Designing a minibinder for a Nocardia ESAT-6-like protein

A lone tryptophan sits in a loop between the helices of the target, an ESAT-6-like protein from Nocardia, at one end of a long, largely hydrophobic site. The binder is an 80-residue protein whose two helices lie along this site. All structures here are computed, and each outcome reflects a predicted interface score rather than a measured affinity.

Target sequence: MAGQLEASEEAIRKFTENCRQRHSDLQASITALNAKSDATTATWSGAARGAFDTLMDNYFAQAKKLNDQLDQTSDKLAHAGTKFADQDQQFAQQVAAQASSLDLP

Starting binder: SESARDILIQTAKKIVEIIALIRRIIRSIRRILADVDDDDDDDDDDDEEEDREILRLIMEAMDKILDLLRQLIADIPELV

Folding the sequences together gives this model.
């Protein structure tokens, strides 16, 4: 029974770390992509350049929204794990207090 | 744990929407690259080739982002 609880917490913790890693990787990729997009010149026709700029703007906006969501997901899962650890400490203190009461007389 | 399930479901939904958008963007870039391909014109080779190379690098980065997002969405069912 104790191993099942530890396995569930490990799965949540592993997924939280995976979210933070993917968020970090995505941010790095978007930053590099933005720099490459800024390096393009207006050597194409005006319509092709306009379509490219519109396409990249839409991608950056959507990718930034996804980055924010991934970060919020990771934070909320990590916060849930921290709160669970605090409750375990409170249970241990409650048990110790009960045991002290029984040791009298 | 139901709040954690809701967060994961919302995350998966956003990931699916972004994957579909990225696929549309990659197809558009491939069409642009095909239109400028196989042309023996000398006028603007340096600037045009530089822009083509940048577009290829952008597609490669977008493919990497797709791989990251597909790996992440594949992991979600392991938790719910």
């Amino acid at each position: 029974m104790a191993g099942q609880l530890e396995a569930s917490e490990e799965a949540i913790r592993k997924f939280t770390e995976n979210c933070r890693q993917r968020h970090s990787d995505l941010q790095a990729s978007i930053t590099a992509l933005n720099a490459k997009s800024d390096a393009t010149t207006a050597t194409w026709s005006g319509a092709a350049r306009g379509a490219f700029d519109t396409l990249m703007d839409n991608y950056f906006a959507q990718a930034k929204k996804l980055n924010d969501q991934l970060d919020q997901t990771s934070d909320k899962l990590a916060h849930a794990g921290t709160k669970f650890a605090d409750q375990d400490q409170q249970f241990a203190q409650q048990v110790a207090a009960q045991a002290s009461s029984l040791d009298l007389p | 744990s139901e709040s954690a399930r809701d967060i994961l479901i919302q995350t998966a939904k956003k990931i699916v929407e972004i994957i579909a958008l990225i696929r549309r963007i990659i197809r558009s870039i491939r069409r642009i690259l095909a239109d400028v391909d196989d042309d023996d014109d000398d006028d603007d080779d340096d600037d045009e080739e530089e822009d083509r190379e940048i577009l290829r690098l952008i597609m490669e980065a977008m493919d990497k982002i797709l791989d990251l997002l597909r790996q992440l969405i594949a992991d979600i069912p392991e938790l719910v």

Each candidate carries mutations in the binder and is compared with the baseline, the best design so far.

Q: What happens with isoleucine in place of Leu8, tyrosine in place of Ile65 and alanine in place of Leu72?

A: Predicted binding is greatly reduced. In the baseline, Leu8 on the first helix touches target Phe15. On the second, Ile65 meets target Leu26 and Ser29, and Leu72 covers target Phe15, Arg22 and Leu70. The candidate cannot be placed reliably. Alanine may leave a cavity, or tyrosine may crowd its neighbours, but the effects cannot be separated.

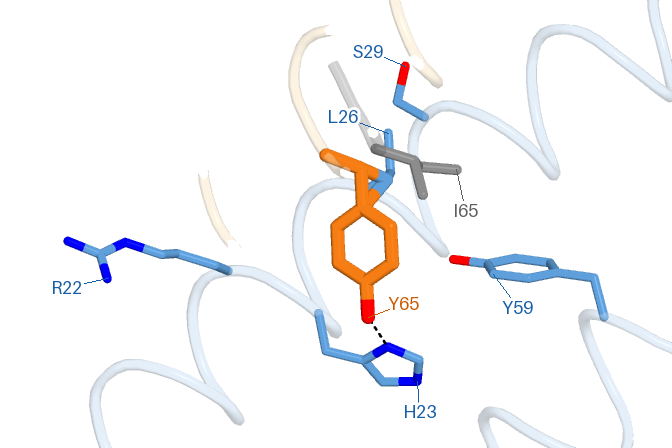
Tyrosine in place of Ile65 near target Leu26, Ser29 and Tyr59, with the old side chain gray, the new one orange and target residues blue. These views use one predicted model apiece and draw its polar contacts as dashes; the text counts only contacts that most of the models share.

Q: How does lysine in place of Ala4, early in the first helix, fare?

A: It is inferior by the score. Alanine only grazes target Leu77, while lysine reaches target Ala80 and Phe84. Contacts rearrange elsewhere, with binder Ile58, Met62 and Asp75 losing hydrophobic partners and Glu50 gaining a salt bridge to target Lys36. The losses may outweigh the gains.

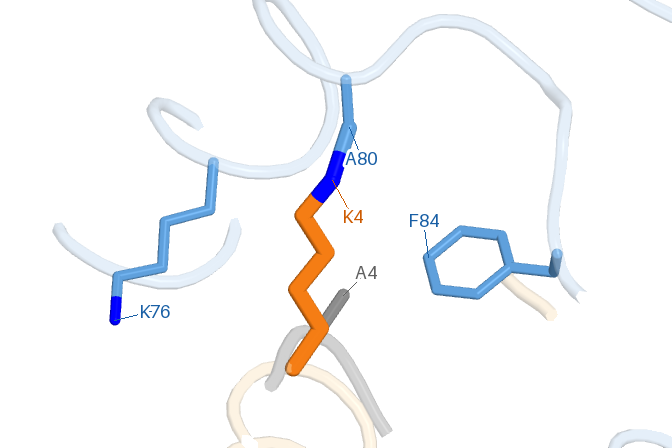
Lysine in place of Ala4 near target Ala80 and Phe84, with the old binder laid onto the new pose.

Q: And methionine in place of Leu21, midway along the first helix?

A: Predicted affinity decreases sharply. Leucine rests against target Gln62, whereas with methionine no dependable arrangement emerges. Leucine's compact, branched shape may matter, though this modest contact hardly explains so large a change.

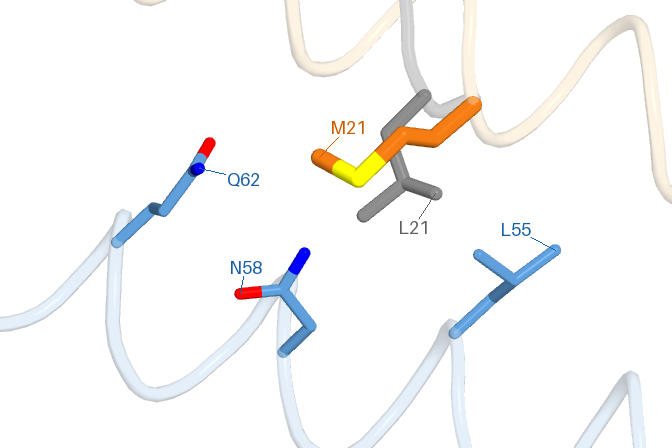
Methionine in place of Leu21 near target Leu55, Asn58 and Gln62.

Q: What follows from isoleucine in place of Thr11, threonine in place of Ile22 and arginine in place of Asp51?

A: Predicted binding is improved, and the binder shifts on the target. On the first helix, position 11 trades a hydrogen bond to target Thr73 for packing against Gln69 and Leu70, while Thr22 keeps the contact with target Tyr59 and adds a hydrogen bond to it. On the second, position 51 moves its hydrogen bond from the backbone of target Thr41 to that of Thr43, and the long arginine lies against target Trp44. Any of these could help, and all three enter the baseline.

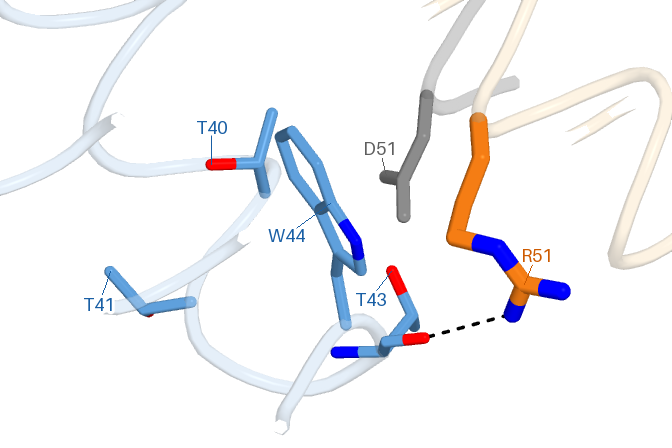
Arginine in place of Asp51 near target Thr41, Thr43 and Trp44.

Q: What about leucine in place of Ile29, methionine in place of Leu68 and valine in place of Ile76?

A: Predicted binding is essentially unchanged. Position 29 on the first helix still meets target Phe52, and loop position 76 still meets target Phe15. On the second helix, Met68 keeps target Asp25 and adds Ser29. These similar hydrophobic side chains seem to do much the same work, and the baseline stands.

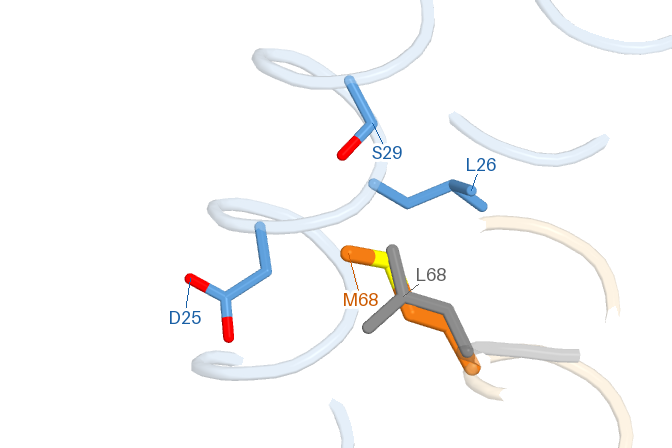
Methionine in place of Leu68 near target Asp25, Leu26 and Ser29.

Q: How does methionine in place of Leu69, on the second helix, compare?

A: Predicted affinity decreases. Leucine sits against target Leu26, and methionine reaches both Leu26 and Leu66. The added reach may not repay the cost of holding a more flexible side chain still.

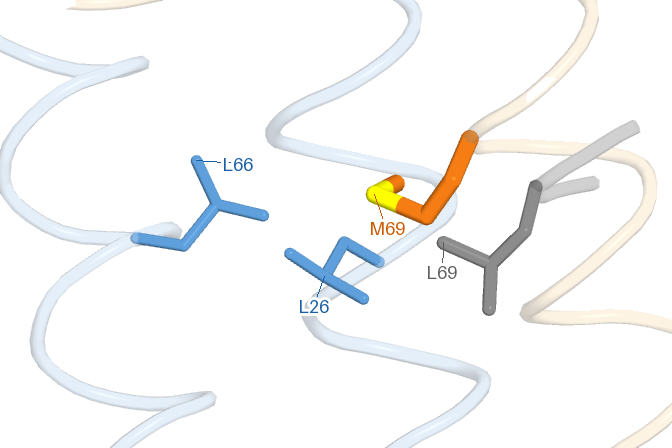
Methionine in place of Leu69 near target Leu26 and Leu66.

Q: What does phenylalanine in place of Leu57, on the same helix, do?

A: This candidate is far inferior by the score. Leucine leans on target Lys36, but with phenylalanine the binder's position becomes uncertain. A rigid ring may fit poorly here, though no reliable contacts are available to show it.

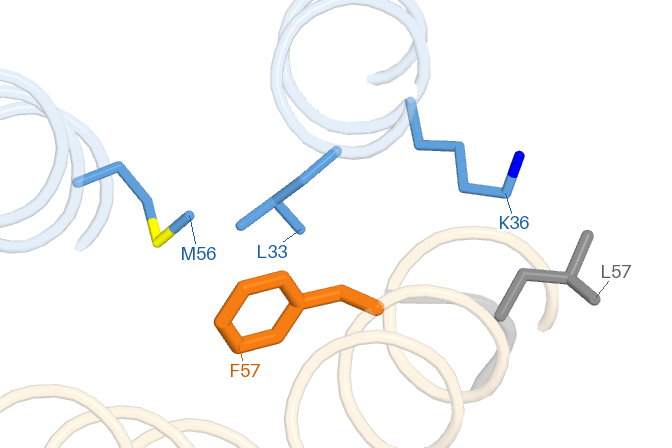
Phenylalanine in place of Leu57 near target Leu33, Lys36 and Met56, with the candidate laid onto the earlier pose.

Q: What does tryptophan in place of Ile18, on the first helix, do?

A: Predicted affinity increases. Isoleucine touches Gln62 and Leu66, both on one target helix. Tryptophan reaches across both helices, meeting target Leu26, Ile30, Ala63, Leu66 and Asn67, and forms a hydrogen bond to target Tyr59. Nearby, binder Lys14 switches its hydrogen bond from target Gln62 to Gln69. The broad ring probably fills space that isoleucine leaves empty, while its NH finds a polar partner. Trp18 joins the baseline.

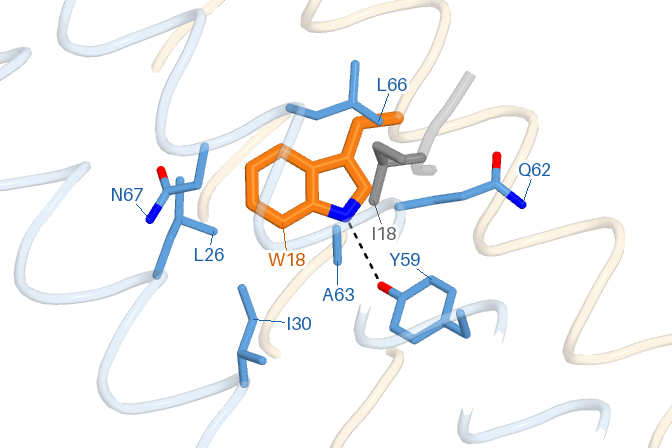
Tryptophan in place of Ile18 among target Leu26, Ile30, Tyr59, Leu66 and Asn67.

Q: And tryptophan in place of Leu72, late in the second helix?

A: The candidate is superior by the score. Leucine contacts target Phe15, Cys19 and Arg22. Tryptophan keeps these and extends to His23, Leu26 and Leu70. Fuller burial of hydrophobic surface likely outweighs the loss of a hydrogen bond between binder Asp75 and target Asn18. Trp72 is carried forward.

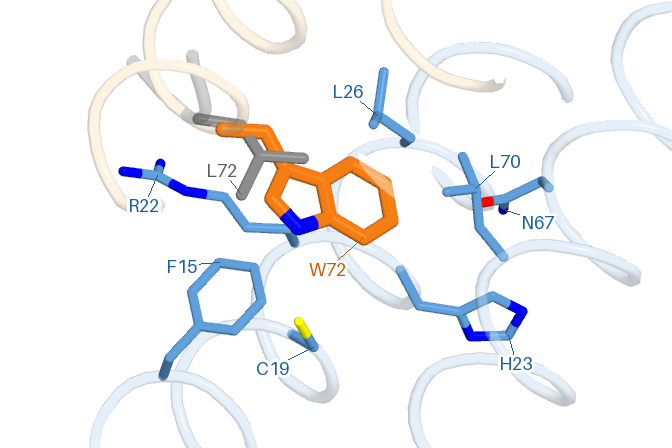
Tryptophan in place of Leu72 among target Phe15, Cys19, Arg22, His23, Leu26 and Leu70.

Q: What comes of glutamine in place of Glu17, leucine in place of Ile29 and leucine in place of Met62?

A: Predicted affinity holds about level. Position 17 on the first helix only brushes target Leu66 either way. Leu29 adds target Met56 to its Phe52 contact, and Leu62 on the second helix retains target Leu33 and Tyr59. The same surfaces stay largely covered, and none of the mutations is kept.

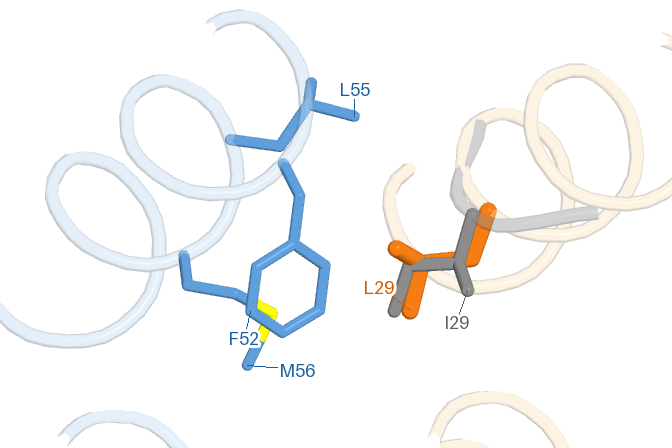
Leucine in place of Ile29 near target Phe52, Leu55 and Met56.

Q: How does lysine in place of Ala4 fare on the present baseline?

A: Predicted binding is about the same. Alanine now skims target Ile12, Leu77, Ala80 and Phe84. Lysine presses against these and Gly81, and forms a salt bridge with target Glu9. Exposed charge pairs often gain little over contact with water, which may apply here. The earlier penalty is absent, so the effect appears to depend on the surrounding design. Ala4 stays.

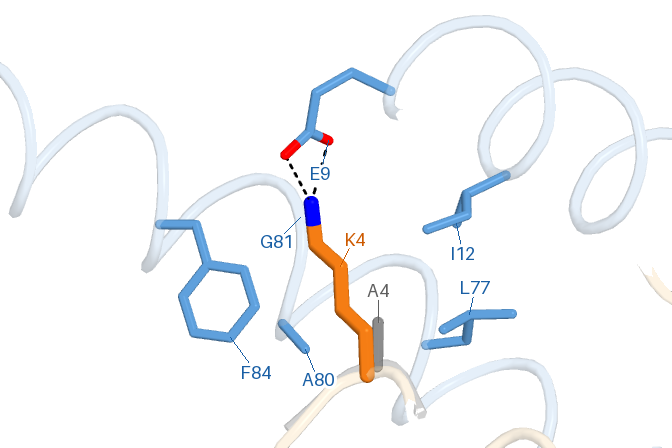
Lysine in place of Ala4 near target Glu9, Ile12, Leu77 and Phe84.

Q: What happens with glutamine in place of Ile32, methionine in place of Ala61 and serine in place of Asp75?

A: The candidate is comparable by the score and is not adopted. Gln32 on the first helix loosens the contact with target Phe52. On the second, Met61 reaches target Ala32, Leu33 and Lys36, where alanine scarcely makes contact, and Ser75 gives up a salt bridge to target Arg22 and most contact with Phe15. Gains and losses may cancel, or each may be small.

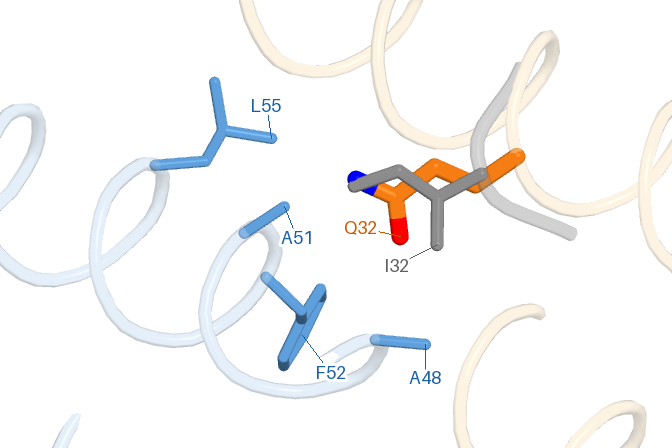
Glutamine in place of Ile32 near target Ala51, Phe52 and Leu55.

Q: What about aspartate in place of Gln71, on the second helix?

A: Predicted binding shows no clear change, so Gln71 remains. Glutamine forms a hydrogen bond to target Arg22, which the shorter aspartate hardly reaches despite its complementary charge. That bond appears dispensable.

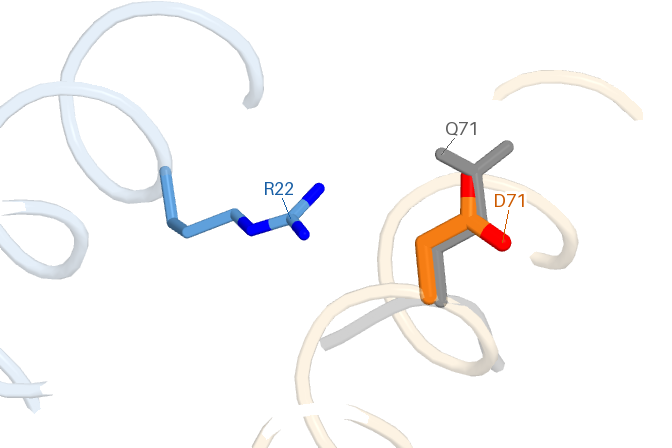
Aspartate in place of Gln71 near target Arg22.

Q: What follows from tyrosine in place of Ser1, leucine in place of Ile19 and valine in place of Asp75?

A: Predicted affinity decreases steeply. Neither the binder's first residue nor position 19 on its first helix has a lasting target contact, before or after. Val75 still touches target Phe15 but loses the salt bridge to Arg22, and binder Gln71 loses its bond to that arginine too. Since the Ser75 candidate tolerates losing the bridge, that loss alone is an unlikely explanation, and the cause remains unclear.

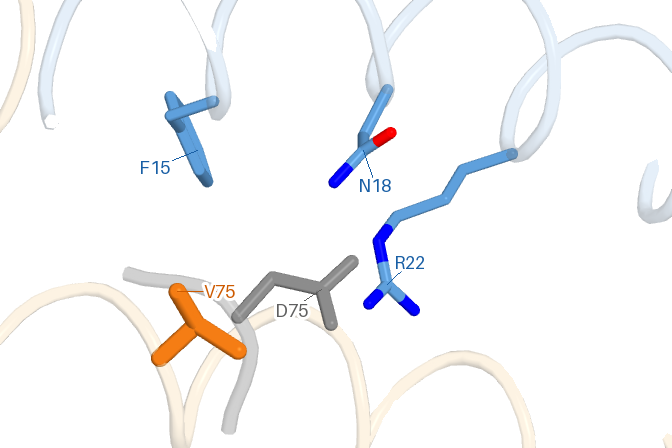
Valine in place of Asp75 near target Phe15, Asn18 and Arg22.

Q: How do leucine in place of Ile29, glutamine in place of Ile32 and serine in place of Asp75 work together?

A: Predicted binding is effectively unchanged, as is the baseline. Leu29 spreads from target Phe52 to Leu55 and Met56, while Gln32 and Ser75 weaken contacts with target Phe52 and Phe15 respectively. The Arg22 salt bridge again disappears without a net penalty, this time without Met61, suggesting that it is optional.

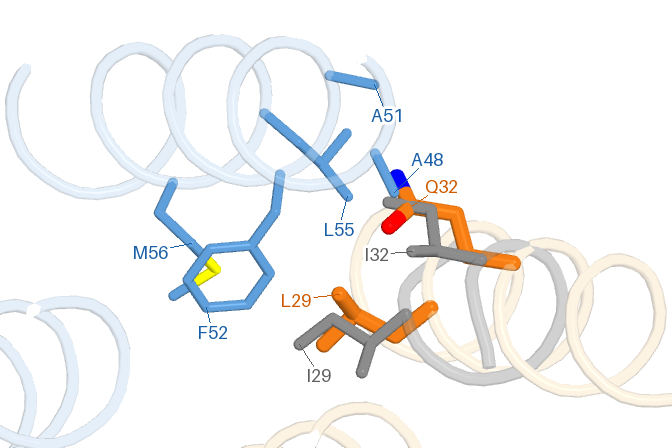
Leucine in place of Ile29 and glutamine in place of Ile32 near target Phe52, Leu55 and Met56.

Q: And histidine in place of Ile65, asparagine in place of Asp75 and leucine in place of Pro77?

A: Predicted binding is severely reduced, and the binder moves. Position 65 leaves target Ser29 and only grazes Cys19 and Tyr59. Asn75 loses target Phe15 and Arg22, and Leu77 in the loop loses proline's contacts with target Ala11 and Phe15. This end of the interface seems to loosen, though no single mutation can be blamed.

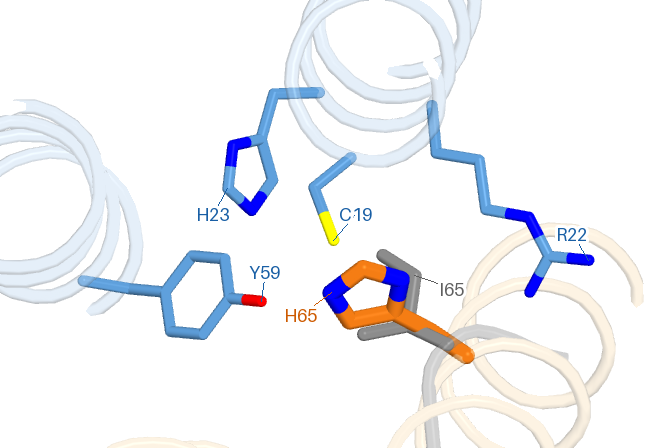
Histidine in place of Ile65 near target Cys19 and Tyr59, with the old binder laid onto the new pose.

Q: What does methionine in place of Leu68 do alone?

A: Predicted affinity hardly moves. Both side chains lie against target Asp25 and Leu26, and methionine also reaches Ser29. This partly polar patch seems to accept either, and Leu68 is retained.

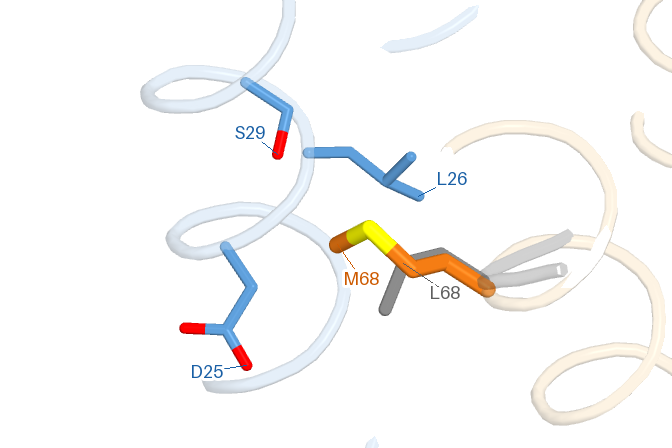
Methionine in place of Leu68 near target Asp25, Leu26 and Ser29.

Q: What comes of arginine in place of Lys13, phenylalanine in place of Ile15 and asparagine in place of Leu21, all on the first helix?

A: By the score, this candidate is greatly inferior. Position 13 has no persistent target contact either way, and position 15 keeps target Leu70. Asn21 exchanges packing against target Tyr59 and Gln62 for a hydrogen bond to Gln62, and binder Glu2 loses its salt bridge to target Lys76. The earlier methionine result makes position 21 a suspect, but this candidate does not isolate it.

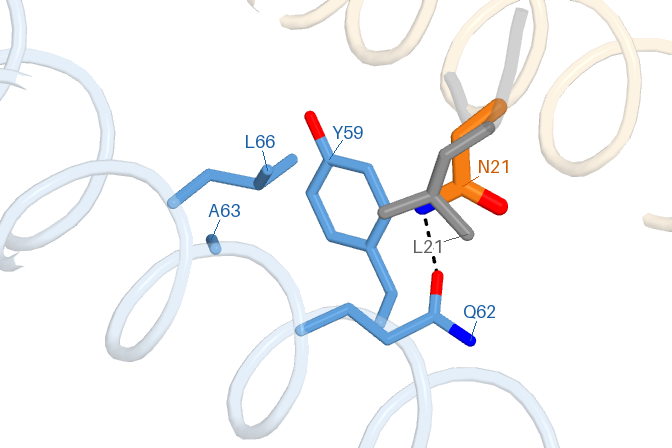
Asparagine in place of Leu21 near target Tyr59 and Gln62.

Q: How does leucine in place of Met62 fare alone?

A: The two designs are about equal by the score, so Met62 stays. Either side chain contacts target Leu33 and Tyr59, suggesting that a medium hydrophobic residue suffices.

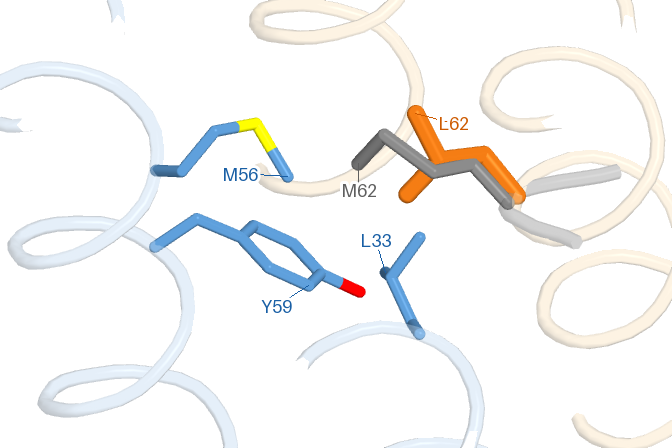
Leucine in place of Met62 near target Leu33, Met56 and Tyr59.

The best design overall carries Ile11, Trp18, Thr22, Arg51 and Trp72. It is far superior to the start by the score, and its interface is predicted with confidence.

Final binder: SESARDILIQIAKKIVEWIALTRRIIRSIRRILADVDDDDDDDDDDDEEERREILRLIMEAMDKILDLLRQWIADIPELV

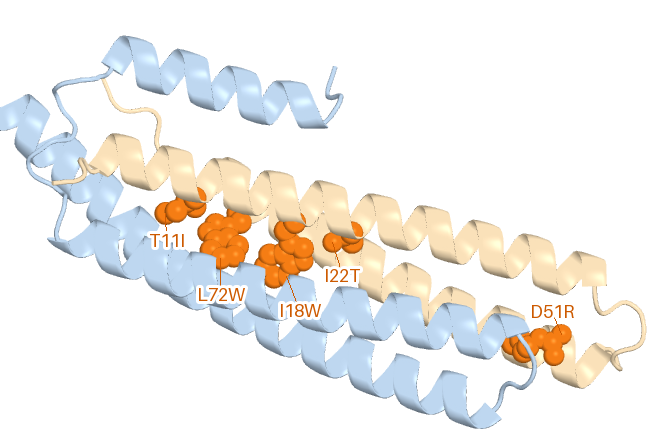
The final complex, with the target pale blue, the binder pale orange and side chains that differ from the start as orange spheres.

For this target, the predictions favor filling the hydrophobic groove between its helices. The clearest gains come from tryptophan at binder position 18, reaching target Leu26, Ile30 and Leu66 with a hydrogen bond to Tyr59, and at position 72, spanning target Phe15 to Leu26 and Leu70. Ile11 near target Leu70, Thr22 bonded to Tyr59 and Arg51 against Trp44 are favored as a group. Aliphatic side chains at binder positions 55, 58 and 62 cover the stretch around target Leu33 and Phe52, and positions 29, 62 and 68 tolerate similar hydrophobic replacements.

The predictions argue against methionine at binder positions 21 and 69 and phenylalanine at 57, with leucine preferred at each. Ring-bearing replacements for Ile65 also warrant caution, although they appear only alongside other mutations. Polar contacts at the rim, such as those to target Glu9 and Arg22, seem to matter less than a close fit within the groove.